The binder, an antibody Fv, covered a protruding loop and the neighbouring helices of the ribonuclease VapC from Alphaproteobacteria. This surface mixed charged side chains with small hydrophobic patches.

Target sequence: MILLDTDAVSNESKRVPDPNAAAWLASQVDGTLFLSVVTIDEIEYGIAKISKSGKEVAAQKLCAWRDGLVHRFSSRILPVTIEVSKRCGRLRAELGHGGYDILIAATAIEHGLVVATRNMKHFGPTGVSLVNPWT

Starting Fv: VH: EVKLLESGGGLVQPGGSLKLSCAASGFLSRFNSLNWVRQAPGKGLEWIGEIRYDSKIANYTPSLKDKFIISRDNAKNTLYLQMIKVRSEDTALYYCVRIALTEGYYDSWGQGTLVTVSA VL: QAVVTQESALTTSPGETVTLTCRSSTGAITEDQVVNWVQEKPDHLFTGLIGGNGKRFPGVPARFSGSLIGDKAALTITGAQTEDEAIYFCALRNEENDVFGGGTKLTVL

All structures, gains, losses and ties described here were computed, not measured. Binder residues are marked HC (heavy chain) or LC (light chain) and numbered sequentially along each chain; unmarked residues belong to the target.

## Mutant 1: HC 57 and LC 96

HC Ile57→Val shortened a side chain resting on Lys61, and LC Glu96→Gln neutralized one grazing Arg15. The mutant ranked far worse than its parent, the starting design. No reliable complex emerged to explain the cost of such conservative mutations.

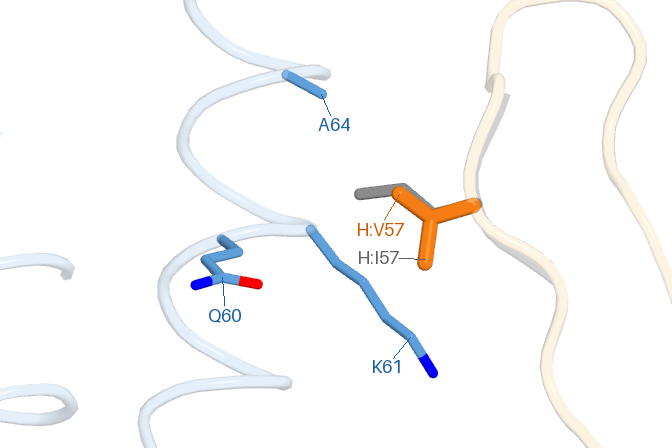
HC Ile57→Val superposed on the parent's pose, with the old side chain gray, the new one orange, and target Gln60, Lys61 and Ala64 blue. Only one of the repeated predictions is pictured each time, with dashes for its possible hydrogen bonds; only those that persist from model to model count as bonds in the text.

## Mutant 2: HC 101

HC Leu101→Phe enlarged a CDR-H3 residue lying against Pro17. It was predicted to be neutral and was not kept. The ring met the same proline, suggesting that either hydrophobe sufficed here, and LC Arg93 gained a hydrogen bond to the Arg15 backbone.

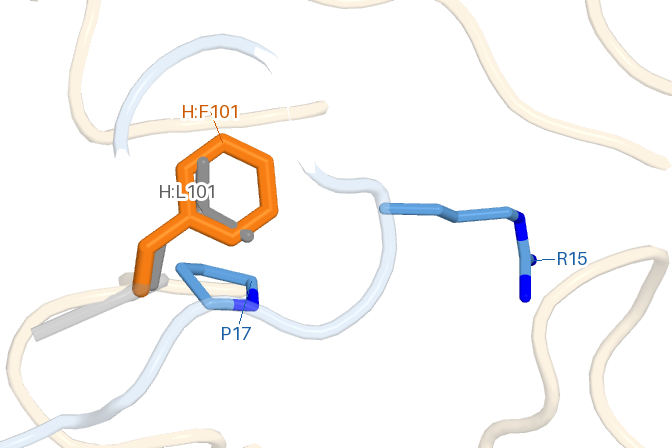
HC Leu101→Phe beside target Arg15 and Pro17.

## Mutant 3: HC 30 and LC 96

HC Arg30→Glu reversed a charge that formed salt bridges with Glu12 and Asp30 beside Arg72, while LC Glu96→Tyr altered a marginal contact with Arg15. The pair came out far behind in the prediction. Its placement was uncertain, but an acid facing two acids was a plausible liability.

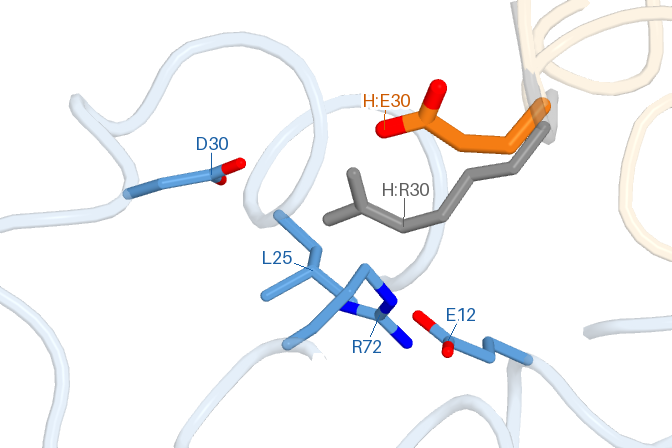
HC Arg30→Glu on the parent's pose, near target Glu12, Asp30 and Arg72.

## Mutant 4: HC 57 and LC 98

HC Ile57→Leu reshaped the residue against Lys61, and LC Asp98→Leu removed a salt-bridge partner of Arg15. This mutant scored far below the parent and had no dependable pose. Leaving the arginine's charge less compensated may have hurt, although neither mutation was tested alone.

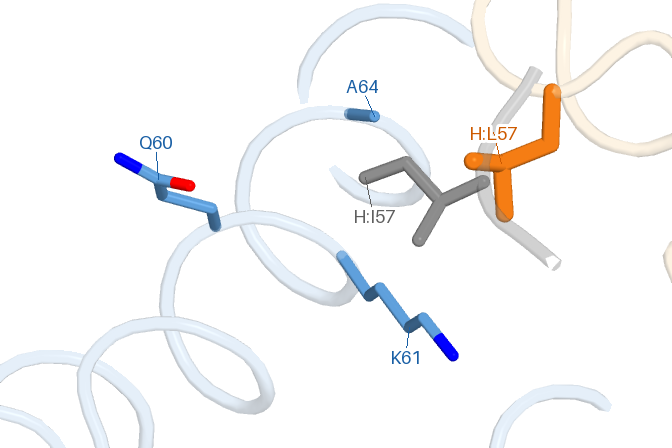
HC Ile57→Leu with target Gln60, Lys61 and Ala64.

## Mutant 5: LC 52 and LC 98

LC Gly52→Asp added charge at a site just reaching Pro19, and LC Asp98→Tyr replaced the acid paired with Arg15. Together they were predicted to be strongly deleterious. The geometry remained unresolved, with the missing carboxylate at LC 98 again a suspect.

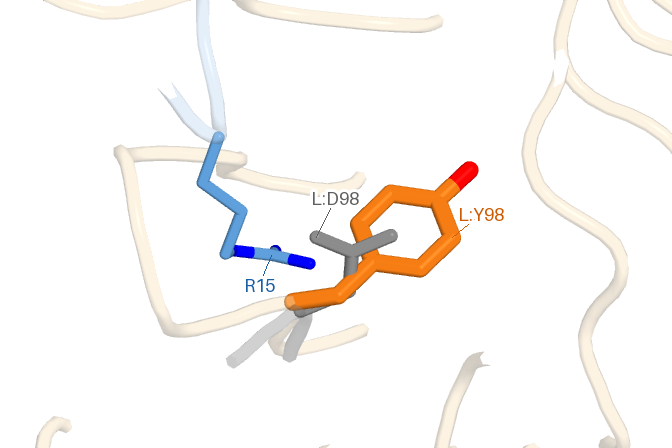
LC Asp98→Tyr overlaid on the parent's pose beside target Arg15.

## Mutant 6: HC 31

HC Phe31→Val removed a CDR-H1 ring that covered the helical residues Leu25 and Ala26. The mutant ranked worse and could not be placed with confidence. Valine was probably too short to cover this hydrophobic patch.

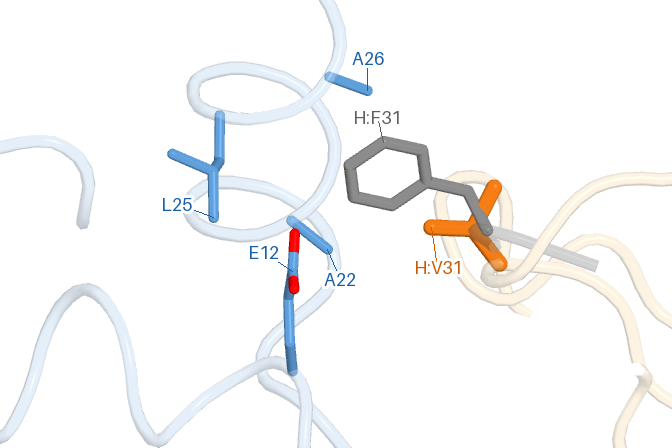
HC Phe31→Val facing target Leu25 and Ala26.

## Mutant 7: HC 30 and HC 31

HC Arg30→Tyr removed the charge bridging Glu12 and Asp30, and HC Phe31→Ile replaced the ring on Leu25 and Ala26. The prediction put this mutant far behind, without a trustworthy pose. CDR-H1 had presumably given up both charge pairing and shape fit.

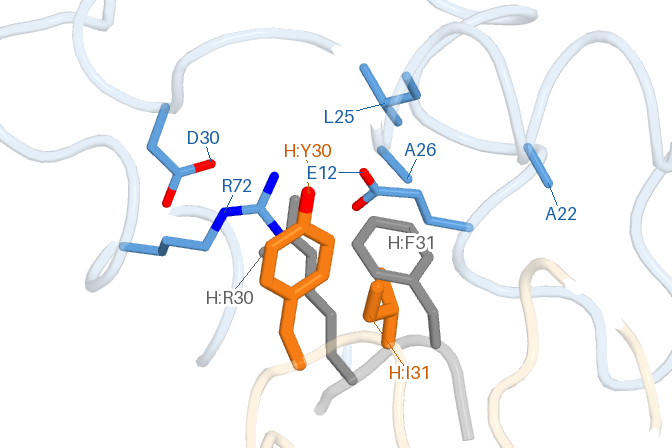
HC Arg30→Tyr and HC Phe31→Ile among target Glu12, Leu25, Ala26 and Asp30.

## Mutant 8: HC 101 and LC 97

HC Leu101→Phe, at the Pro17 contact, accompanied LC Asn97→Arg, at a residue whose backbone hydrogen-bonded to Arg15. The combination scored far below the parent, with no reliable structure. Since phenylalanine alone had been neutral, suspicion fell on the new arginine, which Arg15 may have repelled.

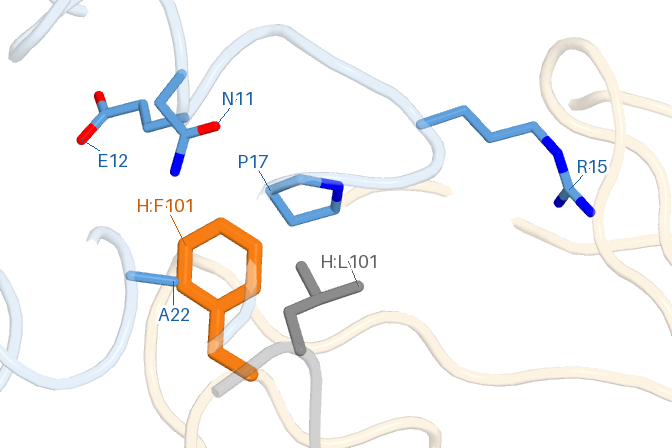
HC Leu101→Phe placed on the parent's pose, near target Arg15, Pro17 and Ala22.

## Mutant 9: HC 101 and LC 94

HC Leu101→Phe, against Pro17, was now paired with LC Asn94→Thr, at another backbone partner of Arg15. This mutant came out ahead in the prediction and became the parent. Both contacts persisted, while LC Asn97 lost its bond to Arg15. Comparison with mutant 2 implicated the threonine, alone or with the ring, but the contacts did not explain why.

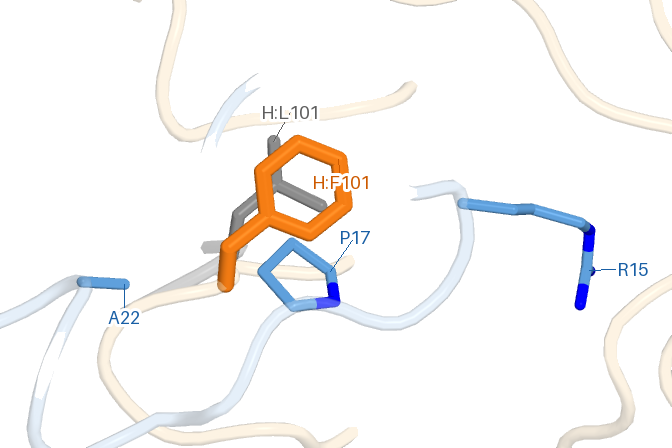
HC Leu101→Phe with target Arg15, Pro17 and Ala22.

## Mutant 10: HC 52 and HC 104

HC Arg52→Lys exchanged a hydrogen-bond donor to the Glu12 and Lys14 backbones, and HC Gly104→Leu added bulk where glycine skimmed Pro19. The pair ranked worse. Lysine kept both bonds, leucine reached Pro17 and Pro19, and LC Asn97 regained Arg15. However, HC Thr102 lost Ala22 and HC Asp54 approached the like-charged Glu12, perhaps outweighing those gains.

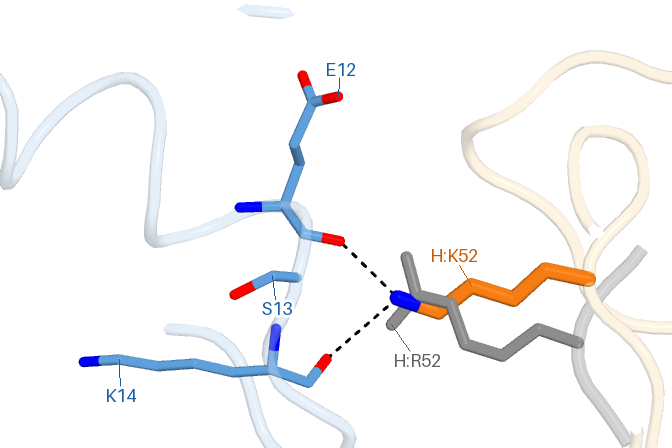
HC Arg52→Lys beside target Glu12, Ser13 and Lys14.

## Mutant 11: HC 52 and LC 32

HC Arg52→Lys, at the same backbone contact, came with LC Asp32→Ser, at a site lacking any persistent target contact. The mutant scored level with the parent, which was retained. Lysine again bonded to Glu12 and Lys14, and LC Asn97 recovered its Arg15 bond. Either basic side chain seemed adequate at HC 52.

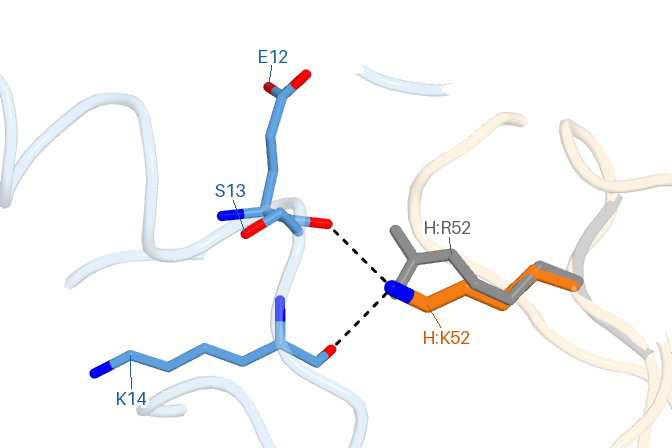
HC Arg52→Lys along target Glu12, Ser13 and Lys14.

## Mutant 12: HC 56 and HC 99

HC Lys56→Pro and HC Ile99→Phe changed residues that did not consistently touch the target. They were predicted to be beneficial, and both were carried forward. Proline settled against Ala64, phenylalanine made no lasting contact, and the LC Asn97 bond to Arg15 returned. New packing or better-organized loops could have been responsible.

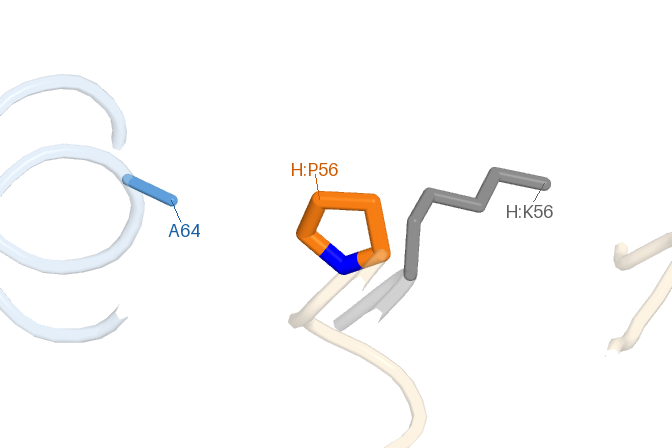
HC Lys56→Pro near target Ala64.

## Mutant 13: HC 52 and HC 104

HC Arg52→Lys, at the Glu12 and Lys14 backbones, and HC Gly104→Leu, at the fringe of Pro19, were repeated on the current parent. This time the pair ranked better and was kept. Lysine preserved the bonds and leucine covered Pro17 and Pro19, while HC Asn59, LC Arg93 and LC Glu95 gained contacts with Arg15. Unlike in mutant 10, HC Thr102 lost nothing, so the mutations at HC 56 and HC 99 may have helped accommodate the pair.

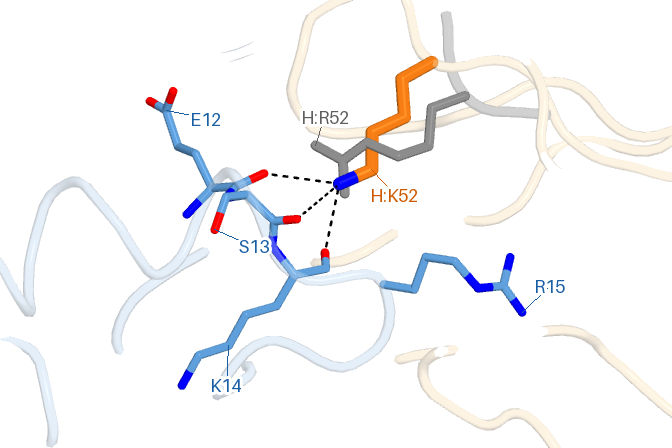
HC Arg52→Lys with target Glu12 through Arg15.

## Mutant 14: HC 31 and HC 101

HC Phe31→Leu removed the ring on Leu25 and Ala26, and HC Phe101→Leu the ring on Arg15 and Pro17. The mutant fell far behind in the prediction. Both leucines only brushed the target, and contacts from HC Lys52 to Lys14, HC Asn59 to Arg15 and HC Thr102 to Ala23 disappeared. The smaller side chains apparently loosened the wider interface.

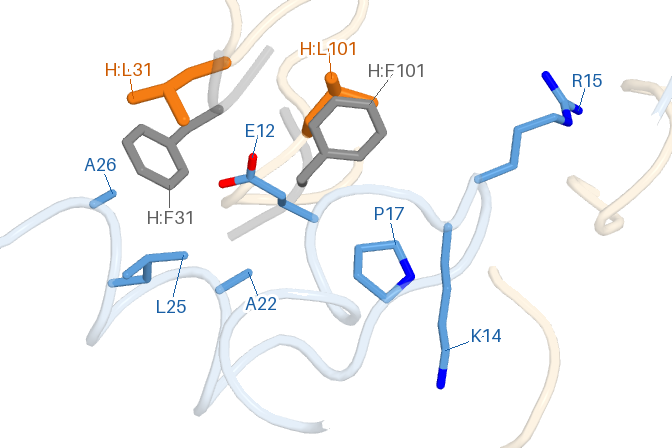
HC Phe31→Leu and HC Phe101→Leu with target Arg15, Pro17, Leu25 and Ala26.

## Mutant 15: LC 34

LC Val34→Ala trimmed a CDR-L1 side chain lying against Val16. The mutant scored above the parent and replaced it. Alanine hardly reached Val16, so added contact did not explain the gain; relief of crowding was one possibility.

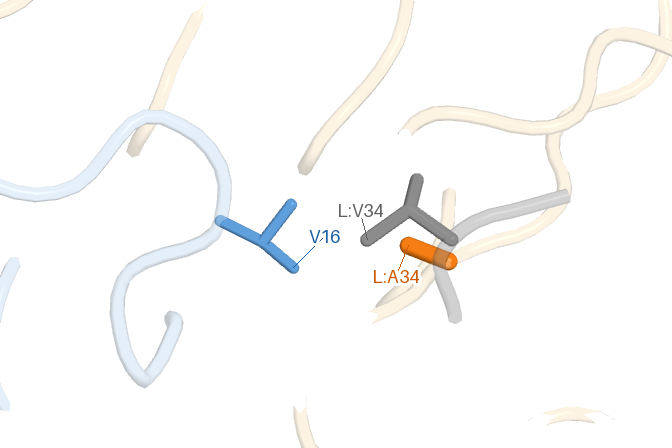
LC Val34→Ala next to target Val16.

## Mutant 16: HC 59

HC Asn59→Thr altered a residue leaning on Arg15. The prediction was essentially a tie, and the parent stayed. Threonine kept that contact and hydrogen-bonded to Lys61, but HC Asp54 moved near Glu12, where repulsion may have cancelled the benefit.

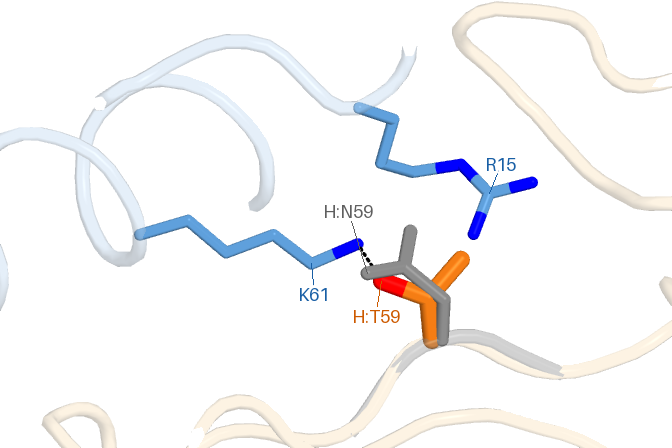
HC Asn59→Thr with target Arg15 and Lys61.

## Mutant 17: HC 30 and LC 32

HC Arg30→Lys changed the residue bridging Glu12 and Asp30, and LC Asp32→Glu lengthened one now grazing Val16. The pair was predicted to be deleterious. Glutamate remained peripheral, lysine bridged only to Asp30, HC Lys52 lost its backbone bonds to Ser13 and Lys14, and HC Asp54 neared Glu12. Arginine's broad guanidinium group was probably better suited to spanning both acids.

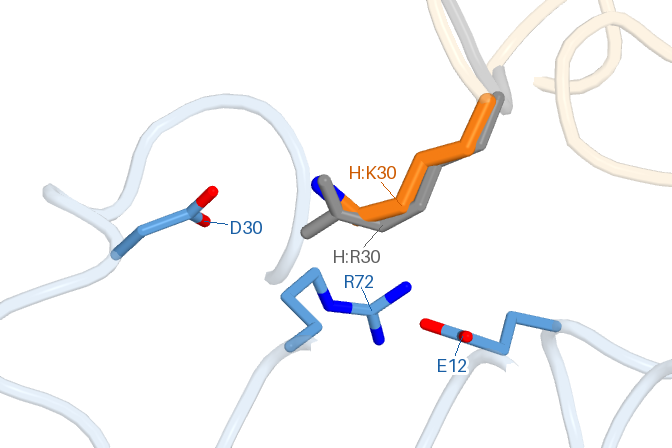
HC Arg30→Lys among target Glu12, Asp30 and Arg72.

## What the predictions favored

Mutant 15 was the best design, ranking far better than the start. It carried HC Arg52→Lys, Lys56→Pro, Ile99→Phe, Leu101→Phe and Gly104→Leu on the heavy chain, plus LC Val34→Ala and LC Asn94→Thr.

Final Fv: VH: EVKLLESGGGLVQPGGSLKLSCAASGFLSRFNSLNWVRQAPGKGLEWIGEIKYDSPIANYTPSLKDKFIISRDNAKNTLYLQMIKVRSEDTALYYCVRFAFTELYYDSWGQGTLVTVSA VL: QAVVTQESALTTSPGETVTLTCRSSTGAITEDQAVNWVQEKPDHLFTGLIGGNGKRFPGVPARFSGSLIGDKAALTITGAQTEDEAIYFCALRTEENDVFGGGTKLTVL

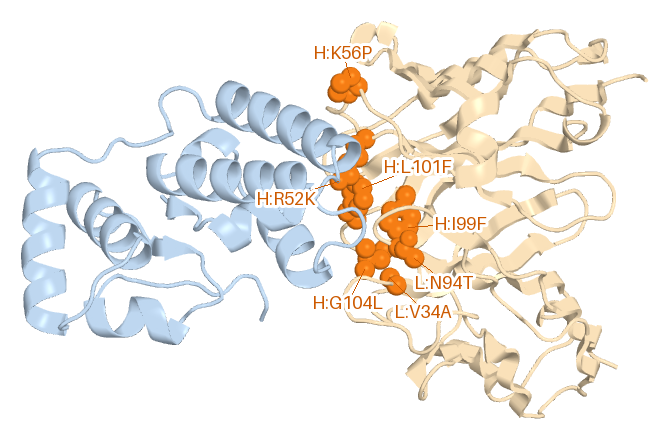
The final complex, with the target pale blue, the binder pale orange and the mutated side chains as orange spheres.

The confidently modelled interface centred on Arg15. The predictions favored surrounding it with acids at HC 50 and LC 98, aromatic rings at HC 47 and HC 101, and backbone hydrogen bonds from CDR-L3. They also favored arginine at HC 30 for Glu12 and Asp30, and phenylalanine at HC 31 for Leu25 and Ala26. Either arginine or lysine at HC 52 could engage the target backbone.

Around these anchors, the preferred design used hydrophobes of fitting size: proline at HC 56, isoleucine at HC 57, a small alanine at LC 34 and, in a suitable background, leucine at HC 104. Though mostly drawn from paired mutations, the predictions argued against removing the acid at LC 98, adding positive charge at LC 97, replacing HC Arg30 or shrinking the interface's aromatic rings.